# Tuning a minibinder against a PssE/Cps14G glycosyltransferase

The target was a Bacillaceae polysaccharide biosynthesis glycosyltransferase of the PssE/Cps14G family, or possibly one domain of it. The site was a mostly helical surface mixing hydrophobic and polar side chains, and the binder was a helical protein of 86 residues. All structures and binding effects described here were predicted by computer, not measured in a laboratory.

Target sequence: MIFVTVGTQKFPFDRLFIELDRLIGEGLLKEEVIAQIGYTKYQPKNFSTSQFLTEDEVEKYMNSSKIVITHAGTSSIINCMKKKKKTVVIPRLSKFNEHIDDHQIEIATLFKEKNAVELVENIEDLQKKIQECESKEYNFLTFDNQLLLASIRDYITGN

Starting binder: SKKRRKELIEAFLSAAALMTIEELFKTFFEGDEEAREKLKKKYLEEVKKRGLAKNLEEDIKEFDELVDKATELFKKHWKKILNLFN

Predicted complex (target, then binder):
């Protein structure tokens, strides 16, 4: 099973779901897909979708997935790292009216440079990137809470 | 006073230590109100336990100021923060 989640931003993400629906409908992607689609306006015909999911539902689908497809929300990527999930990332882009700016491409690029995720820049590469993701090894990043808390302390103390 | 401010910062960090990494990024980087409210609740409990509570309105104001500073760190230095991942 592949779990797809795209956050709660009030922007469509039709580009991703049109291509996913095409891949499944043409038999090019044979895995079961369960998707949280947010404010996406396109209605997929070939897999189960929900607009929003509870935290417990996200946990459930994430745990039963072999691959997660997601946007480049930082908290979404961190959750995948903690669960050691192979992750395909499609950053939201302003030119497609998917976000107010292009900050997500910078975030996704950083995680790709760390070999933590598979990055899709052009949606026509989605199938190829899913296939590569299945056989590739990733660095499931860890994070030291004490280093983060020390950074916060130093900054808010005025250092 | 500087002593009070240091004590509030420690209460804030103790509350932040009870949050997940995702929840801290949701709060300070993504502006998520649900995560922010969770942190606020933990902070208000900490200031009460430490004998630092004044009244709800003032305690929330002090919390909001600390969140604003942490948010500034994440927004201004997000690459440095994300490079703490290993």
């Amino acid at each position: 099973m592949i779990f797809v989640t795209v956050g709660t931003q009030k922007f469509p993400f039709d580009r991703l779901f049109i291509e996913l629906d095409r891949l499944i409908g043409e038999g090019l992607l044979k895995e079961e897909v369960i998707a949280q689609i947010g404010y996406t306006k396109y209605q997929p015909k070939n897999f189960s979708t929900s607009q929003f999911l509870t935290e417990d539902e996200v946990e459930k689908y994430m745990n039963s997935s072999k691959i997660v497809i997601t946007h480049a929300g930082t908290s979404s990527i961190i959750n995948c790292m903690k669960k050691k999930k192979k992750t395909v990332v499609i950053p939201r882009l302003s030119k497609f009216n998917e976000h107010i700016d292009d900050h997500q491409i910078e975030i996704a690029t950083l995680f790709k440079e760390k070999n933590a995720v598979e990055l899709v820049e052009n949606i026509e590469d989605l199938q190829k990137k899913i296939q590569e993701c299945e056989s590739k090894e990733y660095n499931f990043l860890t994070f030291d809470n004490q280093l983060l808390l020390a950074s916060i302390r130093d900054y808010i103390t005025g250092n | 006073s500087k002593k009070r401010r240091k004590e509030l910062i420690e209460a804030f960090l103790s509350a932040a230590a009870l949050m997940t990494i995702e929840e801290l990024f949701k709060t300070f980087f993504e502006g998520d109100e649900e995560a922010r409210e969770k942190l606020k609740k933990k902070y208000l409990e900490e200031v009460k336990k430490r004998g630092l509570a004044k009244n709800l309105e003032e305690d929330i104001k002090e919390f909001d100021e600390l969140v604003d500073k942490a948010t500034e760190l994440f927004k201004k230095h997000w690459k440095k923060i994300l490079n703490l991942f290993n």

Each round applied one or more swaps to the current lead, meaning the best binder so far.

## Round 1: Phe29→Asn

With Phe29→Asn, predicted binding was essentially unchanged, and the starting design remained the lead. In the binder's second helix, phenylalanine had rested against target Thr74, His103 and Ile107. Asparagine gave up that packing but hydrogen-bonded to Thr74, perhaps an even trade.

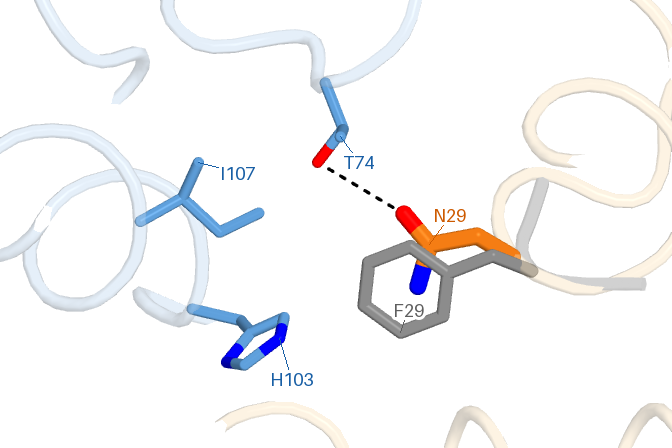
Phe29→Asn near target Thr74, His103 and Ile107, with the old side chain gray, the new one orange and target residues blue. Here and below, any dashes link polar atoms that lie close in one sampled model; the discussion ignores those that don't recur across predictions.

## Round 2: Arg5→Met/Trp78→Asn/Asn86→Phe

The modelled interface deteriorated with Arg5→Met/Trp78→Asn/Asn86→Phe, which was dropped. Methionine in the first helix lost arginine's hydrogen bond to the backbone of target Ile156. In the fifth helix, tryptophan had covered target His103, Glu106 and Ile107, whereas the small asparagine only grazed Glu106 and Leu110. Terminal Phe86 still bonded to target Thr142 through its backbone, so the other swaps seemed likelier causes.

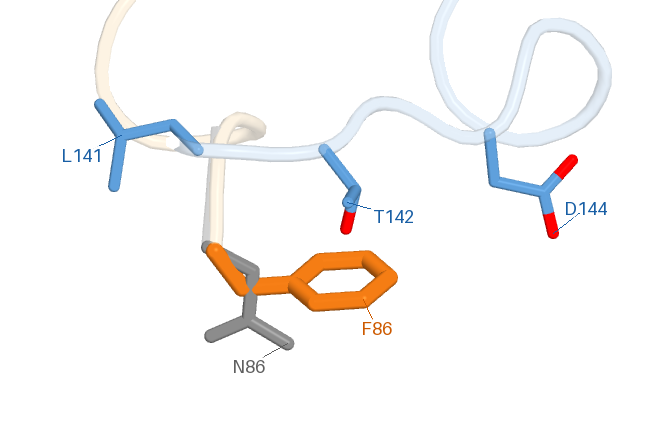
Asn86→Phe beside target Leu141, Thr142 and Asp144.

## Round 3: Phe12→Tyr/Glu30→Leu/Phe74→Asp

The predicted effect of Phe12→Tyr/Glu30→Leu/Phe74→Asp was strongly negative, and the variant was discarded. No reliable bound arrangement emerged, leaving only the old contacts as clues. Binder Phe12 had touched target Ile156, Glu30 had hydrogen-bonded to target Thr74 and Ser75, and Phe74 had lain against target Leu148 and Ile152. A leucine side chain cannot form hydrogen bonds, and aspartate is costly to bury, so either could have contributed.

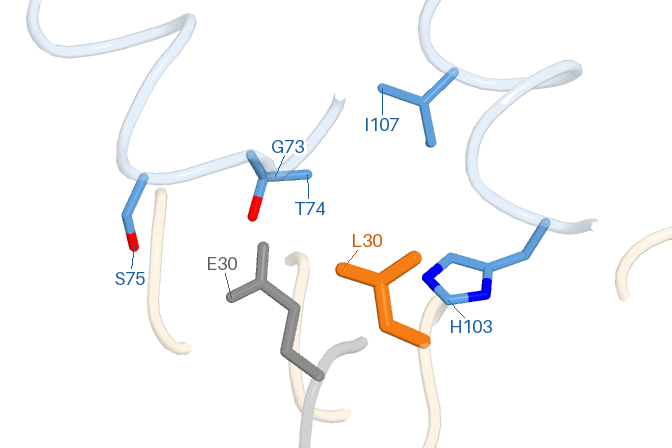
Glu30→Leu with target Gly73, Thr74, Ser75, His103 and Ile107.

## Round 4: Phe25→Tyr/Glu30→Asp/Lys79→Met

Phe25→Tyr/Glu30→Asp/Lys79→Met was predicted to bind much more weakly and was set aside. Tyr25 preserved the packing on target Thr74 and Ile78, and Met79 gained a closer fit against target Leu110. Asp30, however, lost glutamate's hydrogen bonds and only brushed target Ser75. The charge was the same, suggesting that reach mattered, although tyrosine's added hydroxyl might also have hurt.

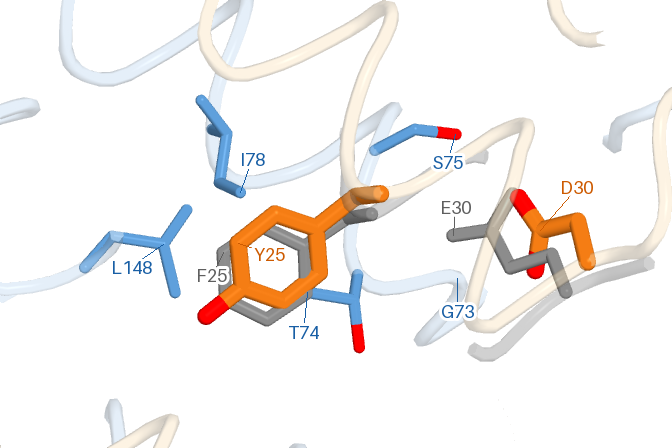
Phe25→Tyr/Glu30→Asp near target Thr74, Ser75, Ile78 and Leu148.

## Round 5: Phe29→Glu

The modelled interface improved with Phe29→Glu, and this design became the current lead. Glutamate exchanged the ring's packing for a hydrogen bond to target Thr74. Asparagine had done the same without benefit, so the bond alone did not explain the gain. Glutamate's greater length or negative charge may have suited this partly polar spot better.

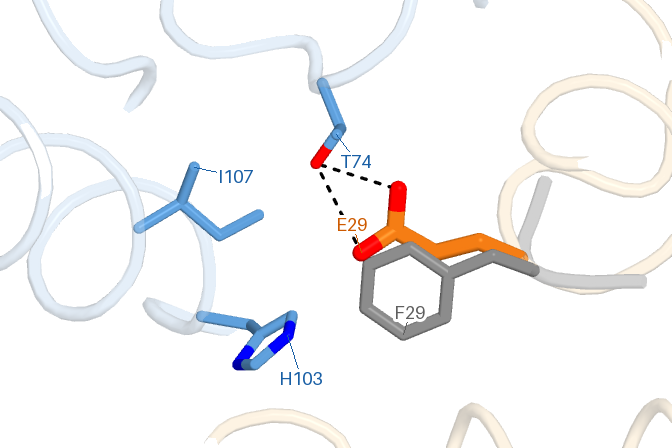
Phe29→Glu near target Thr74, His103 and Ile107.

## Round 6: Leu73→Phe/Trp78→His/Leu82→Ile

Leu73→Phe/Trp78→His/Leu82→Ile was predicted to bind more tightly and took over as the lead, retaining Glu29. In the fourth helix, Phe73 presented a broader surface to leucine's former partners, target Ser151, Ile152 and Tyr155. His78 kept target His103 and Glu106 and added Ile107. Ile82 held target Leu110 and Phe111 while exchanging Ile107 for Lys114.

Binder Glu29 also settled against target Thr74 and Ile107 and bonded to the Thr74 backbone, although binder Asn83 lost its bond to target Lys114. The overall fit may have been snugger, but no individual swap could be credited.

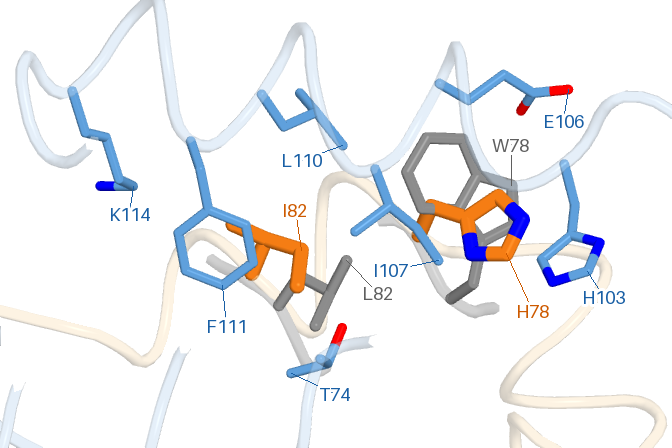
Leu82→Ile/Trp78→His against target His103, Glu106, Ile107, Leu110, Phe111 and Lys114.

## Round 7: Ile9→Val

Ile9→Val had a neutral predicted effect and was not kept. Both side chains reached target Ile156 and Thr157 from the first helix, so isoleucine's extra carbon appeared dispensable.

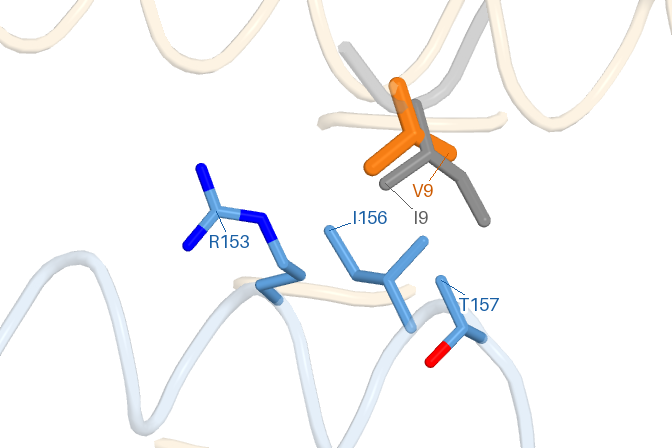
Ile9→Val beside target Arg153, Ile156 and Thr157.

## Round 8: Ala16→Met/Asn83→Tyr/Phe85→Tyr

With Ala16→Met/Asn83→Tyr/Phe85→Tyr, the binder was predicted to bind more weakly, and the lead stood. Met16 reached target Leu149 and Ile152, which alanine had largely missed. Tyr83 turned a glancing contact with target Lys114 into packing on Leu110 and Lys114, plus a hydrogen bond to Glu113.

Near the binder's tail, though, Phe85 had nestled among target Ile78, Met81, Phe111, Leu141 and Phe143. Tyrosine kept only Phe143 of these, touching Asp144 and bonding through its backbone to Lys114 instead. Its hydroxyl may have been unwelcome in that greasy pocket, outweighing the new contacts.

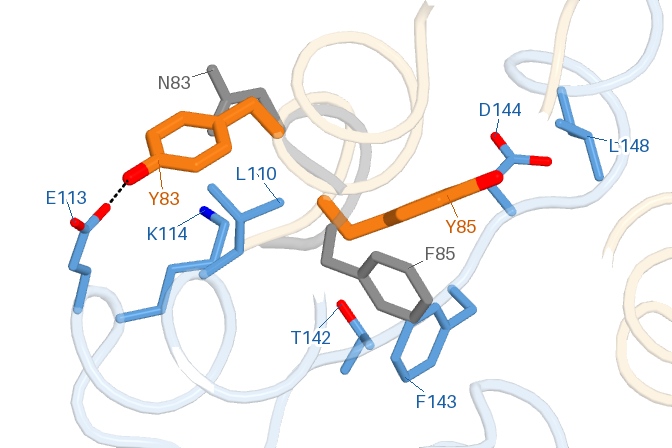
Phe85→Tyr/Asn83→Tyr near target Leu110, Glu113, Lys114, Phe143 and Asp144.

## Round 9: Ala70→Gln

The predicted effect of Ala70→Gln was negative, so alanine stayed. From the fourth helix, glutamine pressed against target Ile152 and Ile156, which alanine had only skimmed. Meanwhile binder Leu13 lost target Ile152, and binder His77 lost target Tyr155. A larger, polar group on this hydrophobic surface probably disturbed its neighbours without repaying the cost of burial.

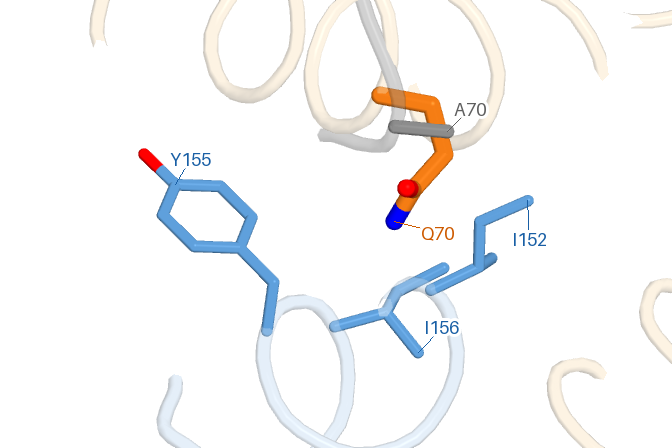
Ala70→Gln facing target Ile152, Tyr155 and Ile156.

## Round 10: Asp32→Thr

Predicted binding held steady with Asp32→Thr, which was not adopted. Aspartate in this binder loop had hydrogen-bonded to target Thr8, while threonine made only faint contact. That bond apparently contributed little, perhaps because water could replace it.

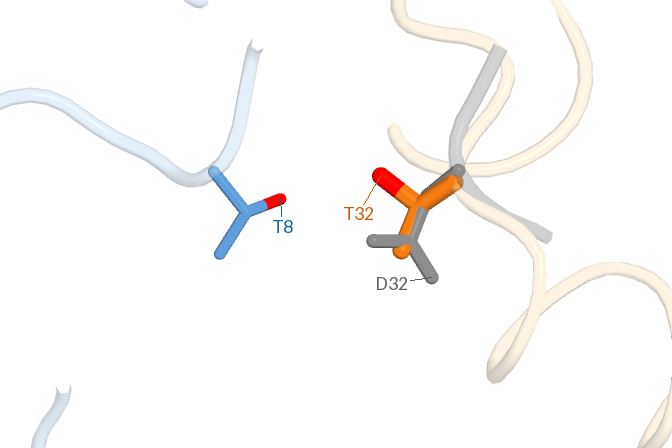
Asp32→Thr next to target Thr8.

## Round 11: Glu72→Asp

Glu72→Asp left the modelled interface about as good as before, and the lead kept glutamate. Both acids leaned on target Tyr155 from the fourth helix and hydrogen-bonded to it. Here, unlike at binder position 30, the shorter chain still reached its partner.

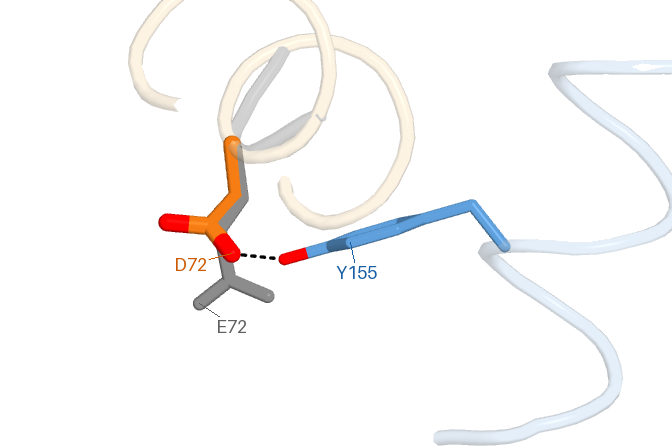
Glu72→Asp beside target Tyr155.

## Round 12: Phe25→Trp/Glu72→Asp/Lys79→Glu

The modelled interface deteriorated sharply with Phe25→Trp/Glu72→Asp/Lys79→Glu, so none was carried forward. Asp72 still bonded to target Tyr155 and had been harmless alone. Glu79 reversed a charge but retained target Leu110. Trp25 kept target Thr74 and Ile78 but lost Leu148, while binder Glu29 and Glu30 lost packing on target Thr74 and Gly73, respectively. The bulkier ring may have nudged the second helix, though the charge reversal could not be excluded.

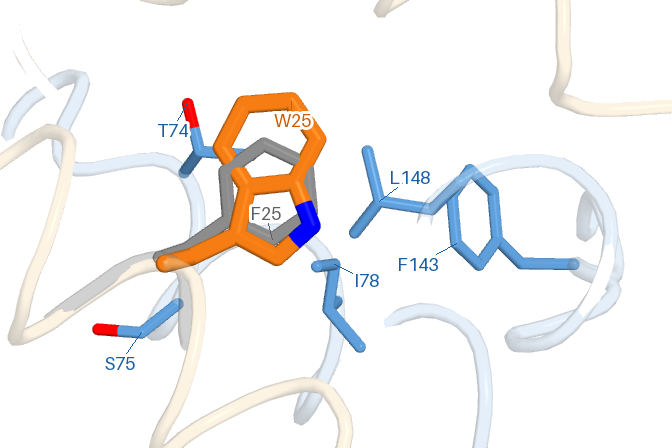
Phe25→Trp among target Thr74, Ser75, Ile78, Phe143 and Leu148.

## Round 13: Ile9→Met

Ile9→Met made no real difference to predicted binding, and isoleucine remained. Methionine added target Arg153 to the contacts with Ile156 and Thr157, while binder Arg5 lost its bond to the Ile156 backbone. Together with valine, this suggested a position tolerant of various hydrophobic shapes.

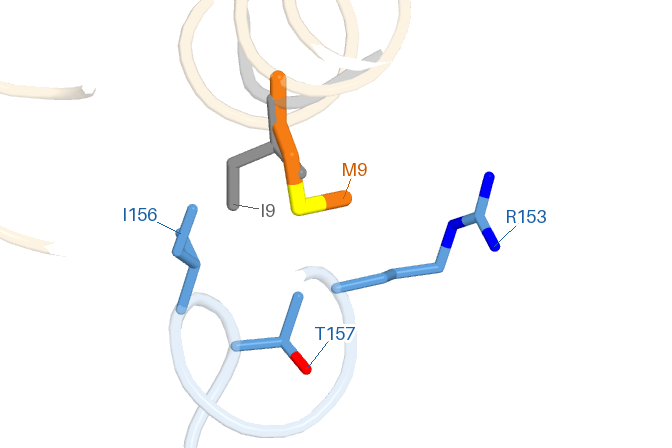
Ile9→Met alongside target Arg153, Ile156 and Thr157.

## Round 14: Lys69→Asp

The predicted effect of Lys69→Asp was negligible, leaving the lead unchanged. Both residues touched target Ile156 from the fourth helix. Neither formed a salt bridge with the target, which may explain why reversing the charge mattered so little.

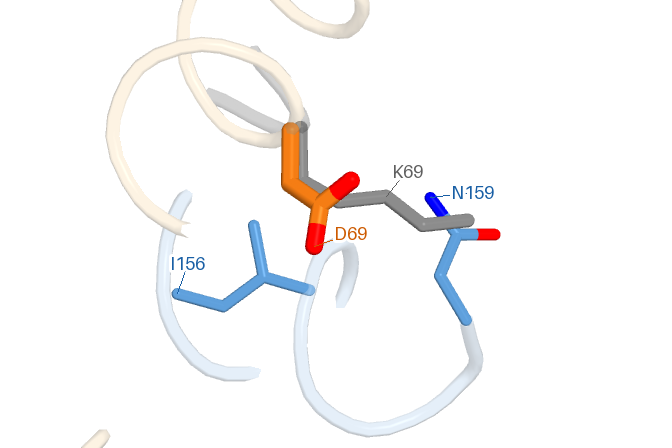
Lys69→Asp near target Ile156 and Asn159.

## Round 15: Glu22→Asp/Phe73→Trp/Ile81→Val

Glu22→Asp/Phe73→Trp/Ile81→Val was predicted to bind far more weakly and was rejected. Asp22 kept its salt bridge with target Lys82 but stopped packing against that residue and Ile78. Trp73 added target Leu148 to phenylalanine's partners, and Val81 lost isoleucine's light touch on target Phe143 and Leu148. Binder Glu29 and Glu30 also loosened around target Gly73 and Thr74. Crowding by tryptophan and gaps left by the shorter residues were both plausible causes.

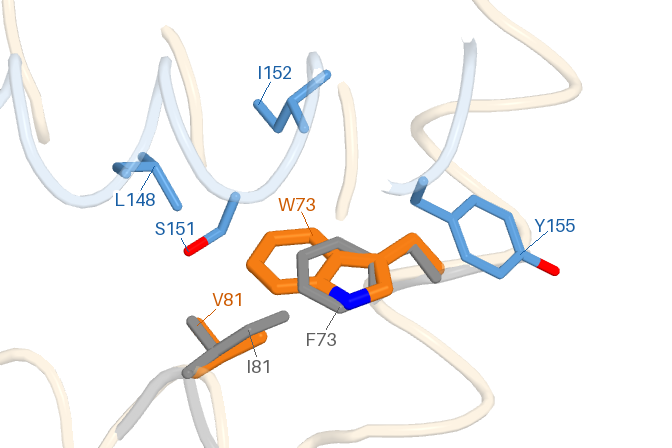
Phe73→Trp/Ile81→Val near target Leu148, Ser151, Ile152 and Tyr155.

## The resulting design

The best design came from round 6 and carried Phe29→Glu/Leu73→Phe/Trp78→His/Leu82→Ile. It was predicted to bind far more tightly than the starting binder, with a confidently modelled interface.

Final binder: SKKRRKELIEAFLSAAALMTIEELFKTFEEGDEEAREKLKKKYLEEVKKRGLAKNLEEDIKEFDELVDKATEFFKKHHKKIINLFN

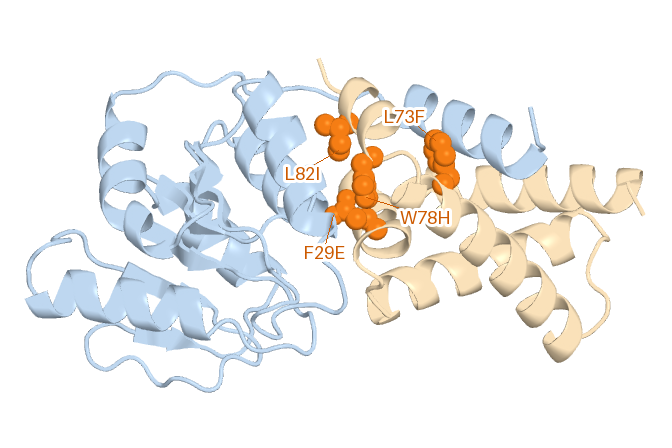
The whole final complex, with the target pale blue, the binder pale orange and side chains that differ from the start as orange spheres.

## What this target wants

The predictions favored hydrophobic coverage of target Leu148, Ile152, Tyr155 and Ile156, supplied by binder residues including Leu13, Phe73 and Phe74, with a small alanine at 70. Binder Phe25 covered target Ile78, and Phe85 filled the pocket around target Phe111 and Phe143. Binder His78 and Ile82, introduced together with Phe73, lined the target helix from His103 to Lys114.

Around target Thr74 and Ser75, the models favored long acidic side chains at binder positions 29 and 30, while binder Glu22 paired with target Lys82. Binder positions 9, 32, 69 and 72 tolerated the swaps tried.

The predictions argued against glutamine at binder position 70. More tentatively, since these swaps came in groups, they disfavored shortening Glu22 or Glu30, making position 30 hydrophobic, burying a charge at 74, shrinking 78 to asparagine, and enlarging or hydroxylating the rings at 25, 73 and 85. Extra contacts alone did not ensure tighter predicted binding.